The target was a bacterial uracil-DNA glycosylase-like domain-containing protein.

Target sequence: MTNKPLSYSFPPLVGSNPKVLILGSMPGIASLQAQQYYAHPRNAFWPIMAEIFDLDINTPYPHRCQLLTAKGVAVWDVLKACHRPGSLDQHIDANSVQANDFRQFLSHYPEIEIIIFNGAKAEELFRRHVLNAHSVPQQKLAYQRLPSTSPAHAALTLEQKMDAWGKVLQPISTSI

Starting minibinder sequence: MKVILVVYDEYDEEIEDDSEEYADKYSLEELVERIKENLKDYLDSDIVVSEEKDEDGEEYYVLRFKLKK

Predicted structure:
Amino acid sequence: MTNKPLSYSFPPLVGSNPKVLILGSMPGIASLQAQQYYAHPRNAFWPIMAEIFDLDINTPYPHRCQLLTAKGVAVWDVLKACHRPGSLDQHIDANSVQANDFRQFLSHYPEIEIIIFNGAKAEELFRRHVLNAHSVPQQKLAYQRLPSTSPAHAALTLEQKMDAWGKVLQPISTSI
Amino acid sequence: MKVILVVYDEYDEEIEDDSEEYADKYSLEELVERIKENLKDYLDSDIVVSEEKDEDGEEYYVLRFKLKK
């Protein structure tokens, strides 16, 4: 048993008029070290966003975030903090879990119409700690799980992940 | 069946993903071969399969592998 302190996730990436909120469970080690969303070199998130929204993936991270949020995409994680013995999300200490305040966030951004879960763990944690706790405002929200962008998700190729993500995000990016 | 994928980077840091949406579509053997094919030159180990039980006693599988730097 470890006495490791809590790990903390990041503030959301959000612009003035977000239409979609993408949620992971908790930042991975590479992301925590870099203090950047989806920083692992093999994470598919940024390649997928670049393809869907026609972004230059070689743009520095702060500018990539600005370009993405300008397209109406907000990015966050379900957990604000947790104790995670070892490195695996399946070993998160359930008694240490603190979810982010989605009621406050979603009330401030009422134009968000869909929450996308980046992988199954994000959806599980959100349903357990946010929906079951009635911690969302009363508004119409769609929920969609998509294949995880994690480097571990080797069951799909990058092209297959782009197809799945694009089917959901491309209509949003082109609604004119 | 529930399957969890765990990959190691070169610093022995584990990265996890749930492949739930494909676990009912493929046998374990098919999933292992799919991972090998998708990773090809980036795979730096055999894929190790283990069977574990969650806190409710339900069985799940863990596929562990390592990627090249």
């Amino acid at each position: 048993m470890t006495n490791k302190p809590l790990s903390y996730s990041f503030p959301p990436l959000v612009g003035s008029n977000p239409k979609v909120l993408i949620l992971g469970s908790m930042p991975g080690i590479a992301s925590l070290q870099a203090q950047q969303y989806y920083a692992h070199p093999r994470n598919a998130f940024w390649p997928i966003m670049a393809e869907i929204f026609d972004l230059d993936i070689n743009t520095p991270y702060p500018h990539r975030c600005q370009l993405l949020t300008a397209k109406g995409v907000a990015v966050w994680d379900v957990l604000k903090a947790c104790h995670r013995p070892g490195s695996l999300d399946q070993h998160i200490d359930a008694n240490s879990v603190q979810a982010n305040d989605f009621r406050q966030f979603l009330s401030h951004y009422p134009e968000i119409e869909i929450i996308i879960f980046n992988g199954a763990k994000a959806e599980e944690l959100f349903r357990r700690h946010v929906l079951n706790a009635h911690s969302v405002p009363q508004q119409k929200l769609a929920y969609q799980r998509l294949p995880s962008t994690s480097p571990a998700h080797a069951a799909l190729t990058l092209e297959q992940k782009m197809d799945a993500w694009g089917k959901v995000l491309q209509p949003i990016s082109t609604s004119i | 069946m529930k399957v969890i994928l765990v990959v190691y980077d070169e610093y022995d840091e584990e990265i996890e993903d749930d492949s739930e949406e494909y676990a009912d579509k493929y046998s374990l053997e098919e999933l292992v071969e799919r991972i090998k094919e998708n990773l090809k030159d980036y795979l730096d180990s055999d894929i190790v399969v283990s069977e574990e039980k969650d806190e409710d006693g339900e069985e799940y599988y863990v596929l562990r592998f390592k990627l090249k730097k």

All structures and reported effects came from computational predictions of the interface, not from measurement.

The first variant, p.Ile4Gln/p.Glu20Tyr/p.Leu31Ser, was predicted to bind much more weakly than the starting design, which remained the incumbent. Originally, binder Ile4 lay against target Gln90, binder Glu20 formed a salt bridge with target Arg145, and binder Leu31 grazed target Ala155. The variant could not be placed reliably. Loss of the charge pair or of two hydrophobic side chains may have been responsible.

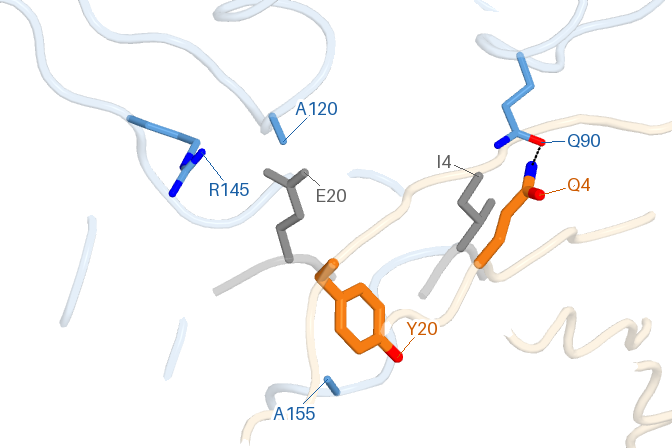
Binder p.Glu20Tyr/p.Ile4Gln near target Gln90 and Arg145, with old side chains gray, new ones orange and target residues blue. Here and below, any dashes link polar atoms that lie close in one sampled model; the text counts only contacts that most of the models share.

The variant p.Ile4Thr/p.Glu16Leu was computed to be unfavorable. Binder Glu16, on the second strand, had rested against target Leu88, Asp89 and Gln90 and hydrogen-bonded to the backbone of the last two. A leucine side chain cannot form such bonds, and threonine offers target Gln90 less surface than isoleucine. Without a dependable binding mode, both explanations remained tentative.

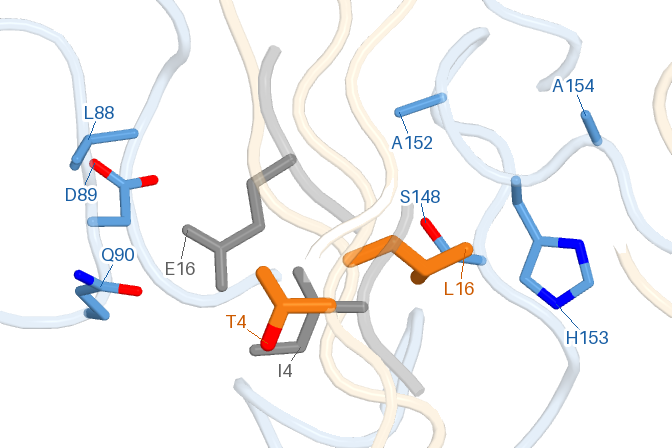
Binder p.Glu16Leu/p.Ile4Thr beside target Leu88, Asp89 and Gln90.

With p.Glu14His/p.Glu21Leu, predicted binding was essentially unchanged, and the incumbent was kept. Binder Glu14 had hydrogen-bonded to target Ser87 and touched target Leu88, while binder Glu21 had only brushed target Arg145. Neither replacement made a lasting contact. The binder also shifted, losing contacts from its Glu13 and Glu16, which suggested that this arrangement of the second strand was dispensable.

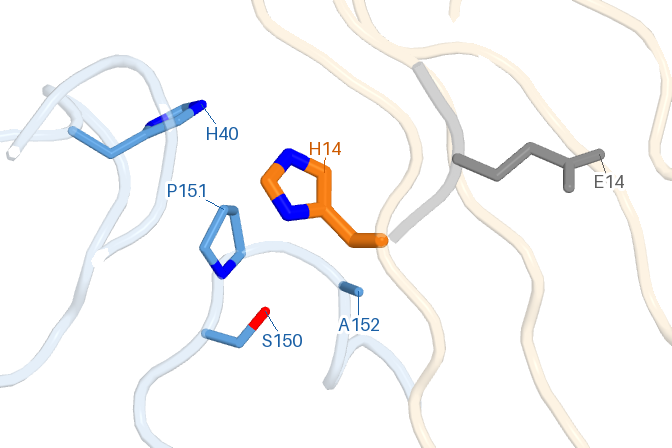
Binder p.Glu14His near target His40 and Pro151, with the old binder superposed on the new pose.

The pair p.Asp17Ser/p.Phe65Tyr was computed to be neutral and was not retained. Binder Ser17 still touched target Ala152 and His153 but lacked the aspartate's hydrogen bond to target Ser148 and its contact with target Ser150. Binder Tyr65 preserved the packing against target Ala154 and added a hydrogen bond to the target Ala152 backbone. The gain may have offset the losses.

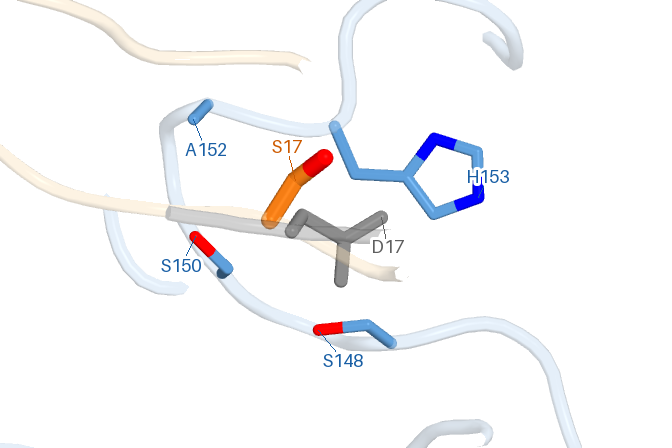
Binder p.Asp17Ser among target Ser148, Ser150, Ala152 and His153.

The variant p.Leu5Asn/p.Tyr8Ile was predicted to bind more tightly and became the incumbent. On the binder's first strand, position 5 traded packing against target Ala152 and His153 for a hydrogen bond to the Ala152 backbone, a natural partner for an amide. Position 8 had no stable target contact before or after. Elsewhere, binder Glu10 gained a salt bridge with target Arg42 and binder Tyr11 reached target Pro41, although binder Phe65 left target Ala154. The benefit could therefore have been indirect.

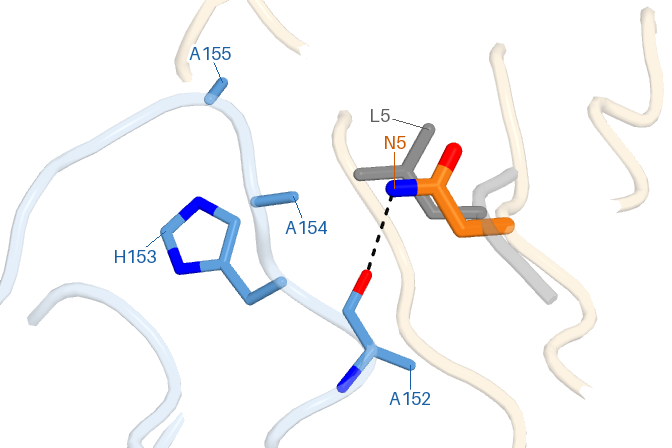
Binder p.Leu5Asn beside target Ala152 through Ala155.

Introducing p.Glu14Val/p.Glu16His/p.Arg34Pro was computed to be strongly unfavorable. Binder Val14 and His16 both touched target Leu88, but the hydrogen bonds from these positions to target Ser87 and Asp89 disappeared. Binder Pro34 also lacked the arginine's bond to the target Ala155 backbone. Having no backbone amide hydrogen, proline may additionally have distorted the binder's second helix.

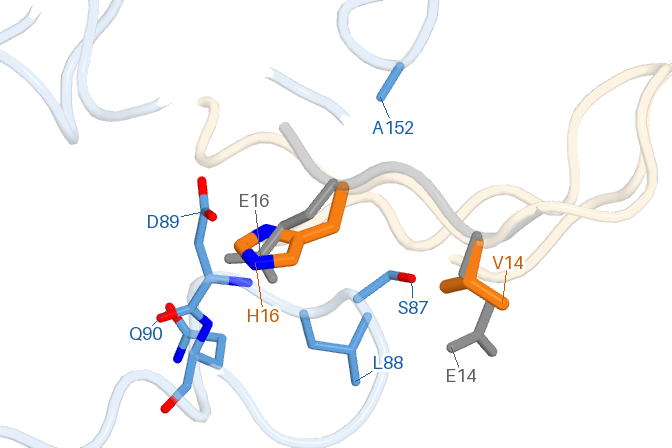
Binder p.Glu16His/p.Glu14Val along target Ser87 through Gln90.

For p.Glu21Asp/p.Asn38Leu, the prediction was much weaker binding. In the incumbent, binder Glu21 hydrogen-bonded to target His153, and binder Asn38 to the backbone of target Ala154 and Ala155. Aspartate has a shorter reach and leucine has no side-chain amide, so either mutation could have broken these bonds, though the variant's placement was too uncertain to tell.

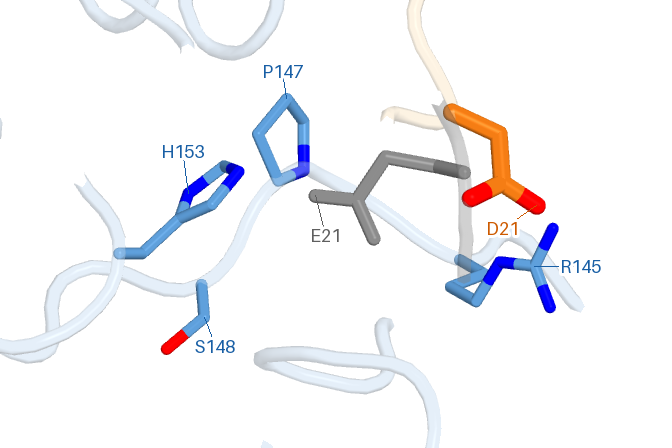
Binder p.Glu21Asp near target Arg145 and His153, with the variant superposed on the earlier pose.

The variant p.Asn5Leu/p.Ile47Val/p.Glu55Lys was computed to be favorable and was carried forward. The restored binder Leu5 packed against target Ala152 in place of the hydrogen bond. Binder Ile15 and Phe65 regained target His40 and Ala154, respectively, and binder Leu67 met target Arg42. The binder's loop residues Val47 and Lys55 made no persistent target contact, where Glu55 had skimmed target Ala94. Because opposite exchanges at position 5 both accompanied gains, neither residue was established as preferable there.

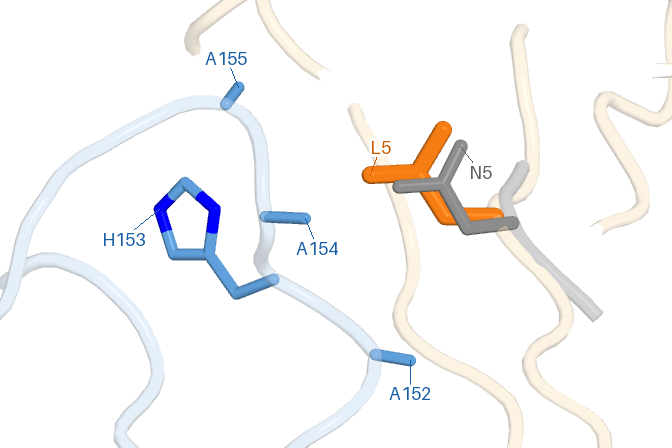
Binder p.Asn5Leu beside target Ala152 through Ala155.

The mutations p.Glu16Pro/p.Asp56Asn left predicted binding about the same and were not kept. Binder Glu16 by then only grazed target Ser150 and Ala152, whereas the nonpolar proline ring lay against target Leu88. Binder position 56 stayed out of steady contact. Binder Ile4 and Tyr60 gained packing against target Gln90, while binder Asp17 lost target His153.

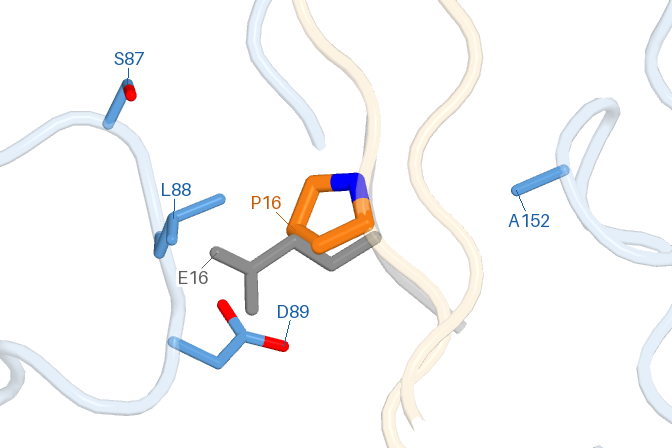
Binder p.Glu16Pro near target Ser87, Leu88 and Asp89.

The variant p.Ile15Tyr/p.Glu16Gln/p.Glu20Met was predicted to bind more weakly. Binder Tyr15 kept the isoleucine's contacts with target His40 and Pro151, reached target Gly28 and Ile29, and hydrogen-bonded to the target Ala30 backbone. Binder Gln16 bonded to the backbone of target Asp89 and Gln90. Binder Met20 had no stable partner, where glutamate had brushed target Ala120. The richer contacts did not explain the decline, although removing two acidic side chains may have mattered.

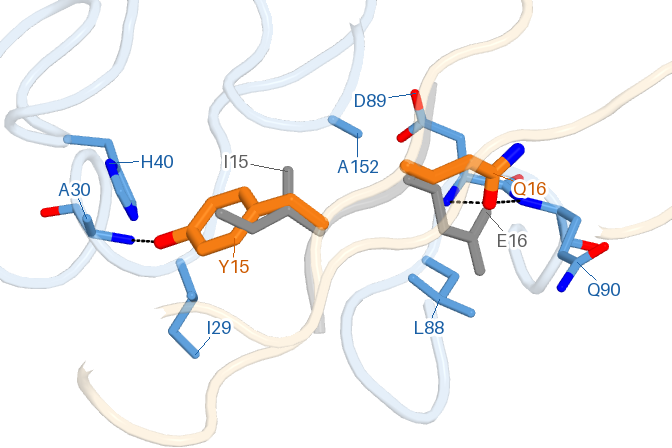
Binder p.Glu16Gln/p.Ile15Tyr with target Ile29, Ala30, His40, Asp89 and Gln90.

The combination p.Glu10Arg/p.Ile35Gln was computed to be highly unfavorable. Binder Glu10 had paired with target Arg42 from a loop, and binder Ile35 had covered target Ala154 from the second helix. No reliable complex emerged. Plausibly, arginine replaced attraction with repulsion, while polar glutamine was a poor match for the alanine methyl group.

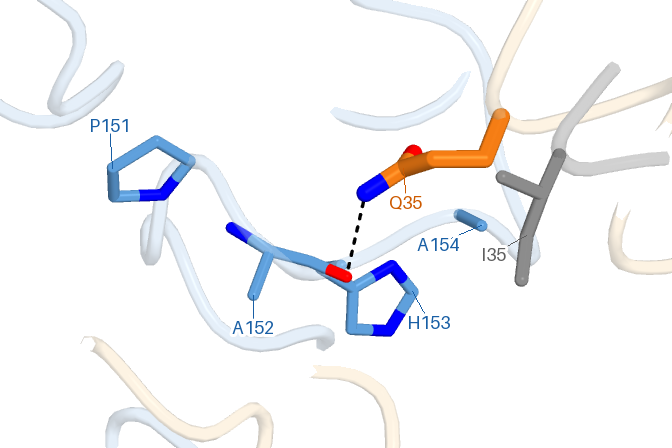
Binder p.Ile35Gln near target Pro151 through Ala154.

With p.Leu5Tyr/p.Glu10Tyr, the binder was predicted to bind far more weakly. Its Tyr5 contacted target Gln90 instead of Ala152, and its Tyr10 lay against target His40 and Pro41, giving up the salt bridge to target Arg42. Binder Phe65 also lost target Ala154. The new aromatic packing apparently could not compensate for these losses.

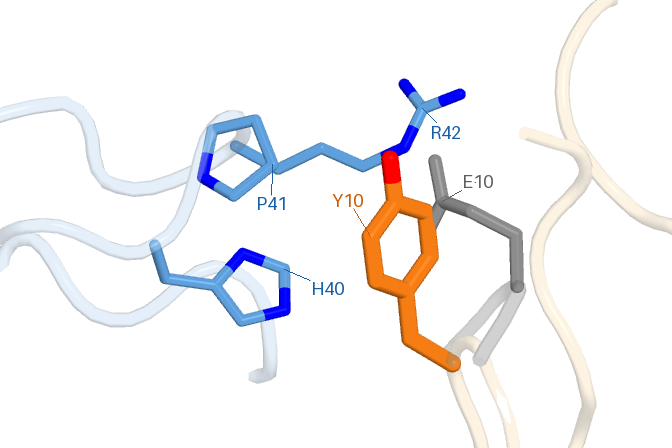
Binder p.Glu10Tyr beside target His40, Pro41 and Arg42.

The variant p.Glu16Pro/p.Ser19Ala/p.Asp44Glu was computed to be neutral, leaving the incumbent in place. Binder Pro16 replaced the glutamate's marginal contacts with packing against target Ser87 and Leu88, while binder loop positions 19 and 44 engaged the target in neither form. Extra packing on this target loop seemed insufficient by itself.

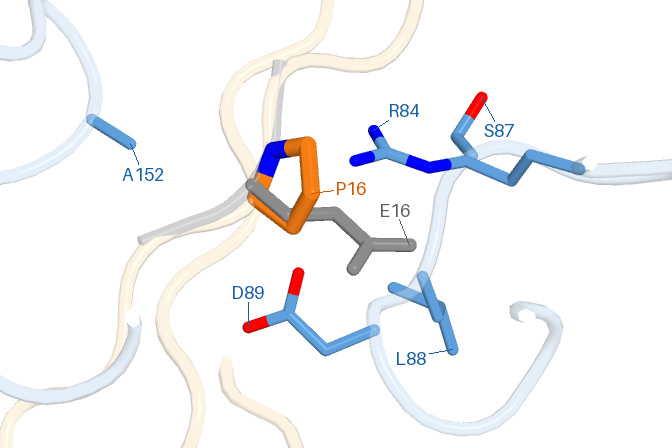
Binder p.Glu16Pro near target Arg84, Ser87 and Leu88.

The pair p.Glu16Pro/p.Glu20Asp was predicted to bind much more tightly and became the incumbent. Binder Pro16 rested against target Gly86 and Leu88. In the first helix, binder Asp20 formed a salt bridge with target Arg145 that the previous incumbent's glutamate had lacked. Binder Tyr26 and Asp54 reached target Ala155 and Gln90, respectively, although binder Leu5 and Asp17 shed some packing. Since both earlier Pro16 variants were neutral, the shorter acid was the likelier contributor, but it was never tested alone and may have needed the proline.

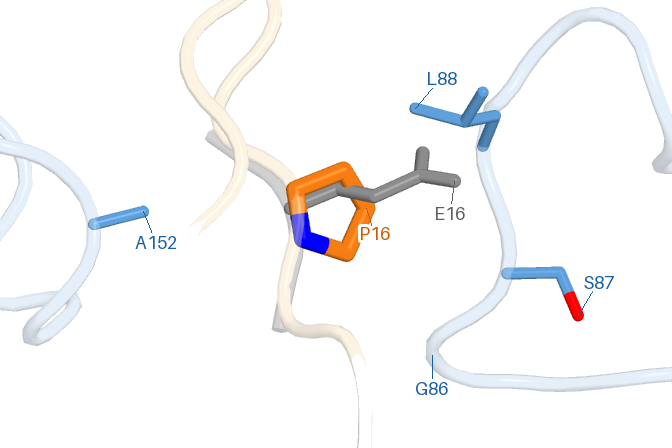
Binder p.Glu16Pro near target Gly86, Ser87 and Leu88.

The variant p.Val7Ile/p.Asp20Glu/p.Glu21Asp was computed to be strongly unfavorable. Binder Ile7 retained the valine's contacts with target Pro151 and Ala152. Binder Glu20 turned to target Ser148 and His153, while binder Asp21 gave up its predecessor's hydrogen bond to target His153 and took over the salt bridge with target Arg145. Packing against target Gly86 and Gln90 was reduced. The geometry of the charge pair thus appeared to matter more than its mere presence.

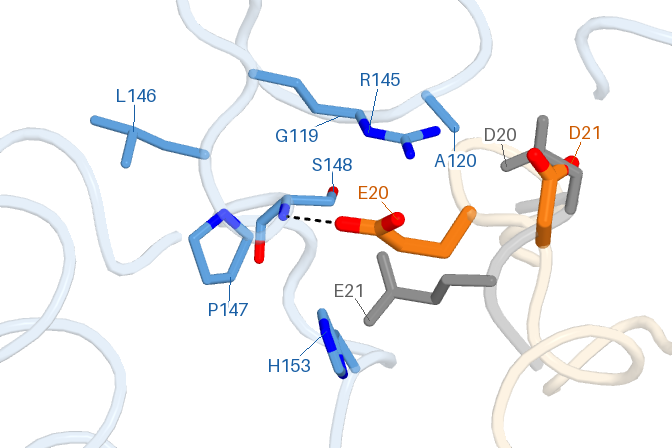
Binder p.Asp20Glu/p.Glu21Asp near target Arg145, Ser148 and His153, with the old binder superposed on the new pose.

For p.Glu10Phe/p.Phe65Asp, predicted binding was far weaker. The mutations removed the binder's acidic partner for target Arg42 and put a charge where its aromatic ring had covered target Ala152 and Ala154. Burying a carboxylate against methyl groups is generally costly, but the variant had no trustworthy placement, and the two effects were not separated.

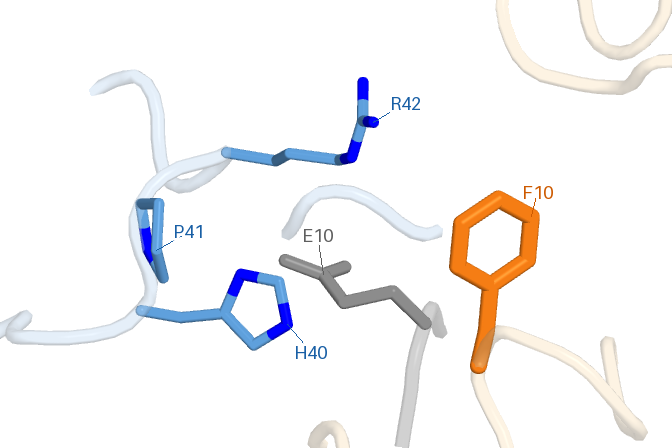
Binder p.Glu10Phe near target His40, Pro41 and Arg42, with the variant superposed on the earlier pose.

The best design overall carried p.Tyr8Ile/p.Glu16Pro/p.Glu20Asp/p.Ile47Val/p.Glu55Lys. Its interface was confidently modelled, and it was predicted to bind much more tightly than the starting design.

Final minibinder sequence: MKVILVVIDEYDEEIPDDSDEYADKYSLEELVERIKENLKDYLDSDVVVSEEKDKDGEEYYVLRFKLKK

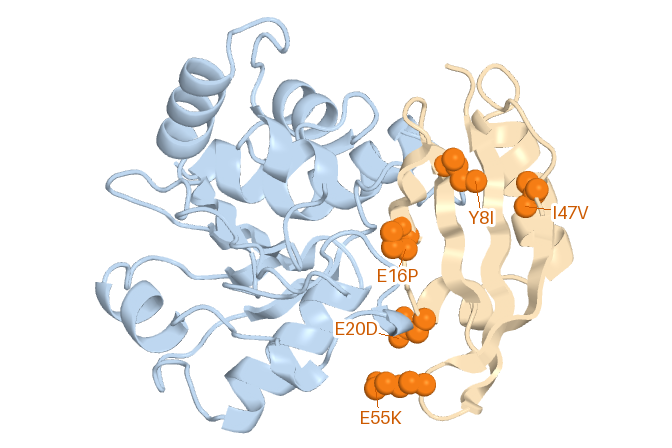
The whole final complex, with the target pale blue, the binder pale orange and side chains differing from the start as orange spheres.

Taken together, the predictions favored a binder that covered the target's Pro151 to Ala155 loop with nonpolar side chains and hydrogen-bonded to its backbone. Binder Val7, Ile35, Leu39 and Phe65 supplied packing, joined by the rings of Tyr22 and Tyr26, while binder Arg34 and Asn38 supplied the bonds. Around this patch, the favored arrangement placed binder Glu10 against target Arg42 and the short binder Asp20 against target Arg145, the latter together with binder Pro16 on target Leu88. Binder Asp9, Asp17 and Glu21 added hydrogen bonds to target His40, Ser148 and His153, respectively.

The predictions disfavored variants that removed the acid at binder position 10 or 20, swapped the acid lengths at 20 and 21, put proline at 34 or leucine at 38, or introduced glutamine at 35 or aspartate at 65. Each of these mutations was tested alongside others, so its individual cost remained an inference. Additional contacts along the binder's second strand did not reliably improve predicted binding.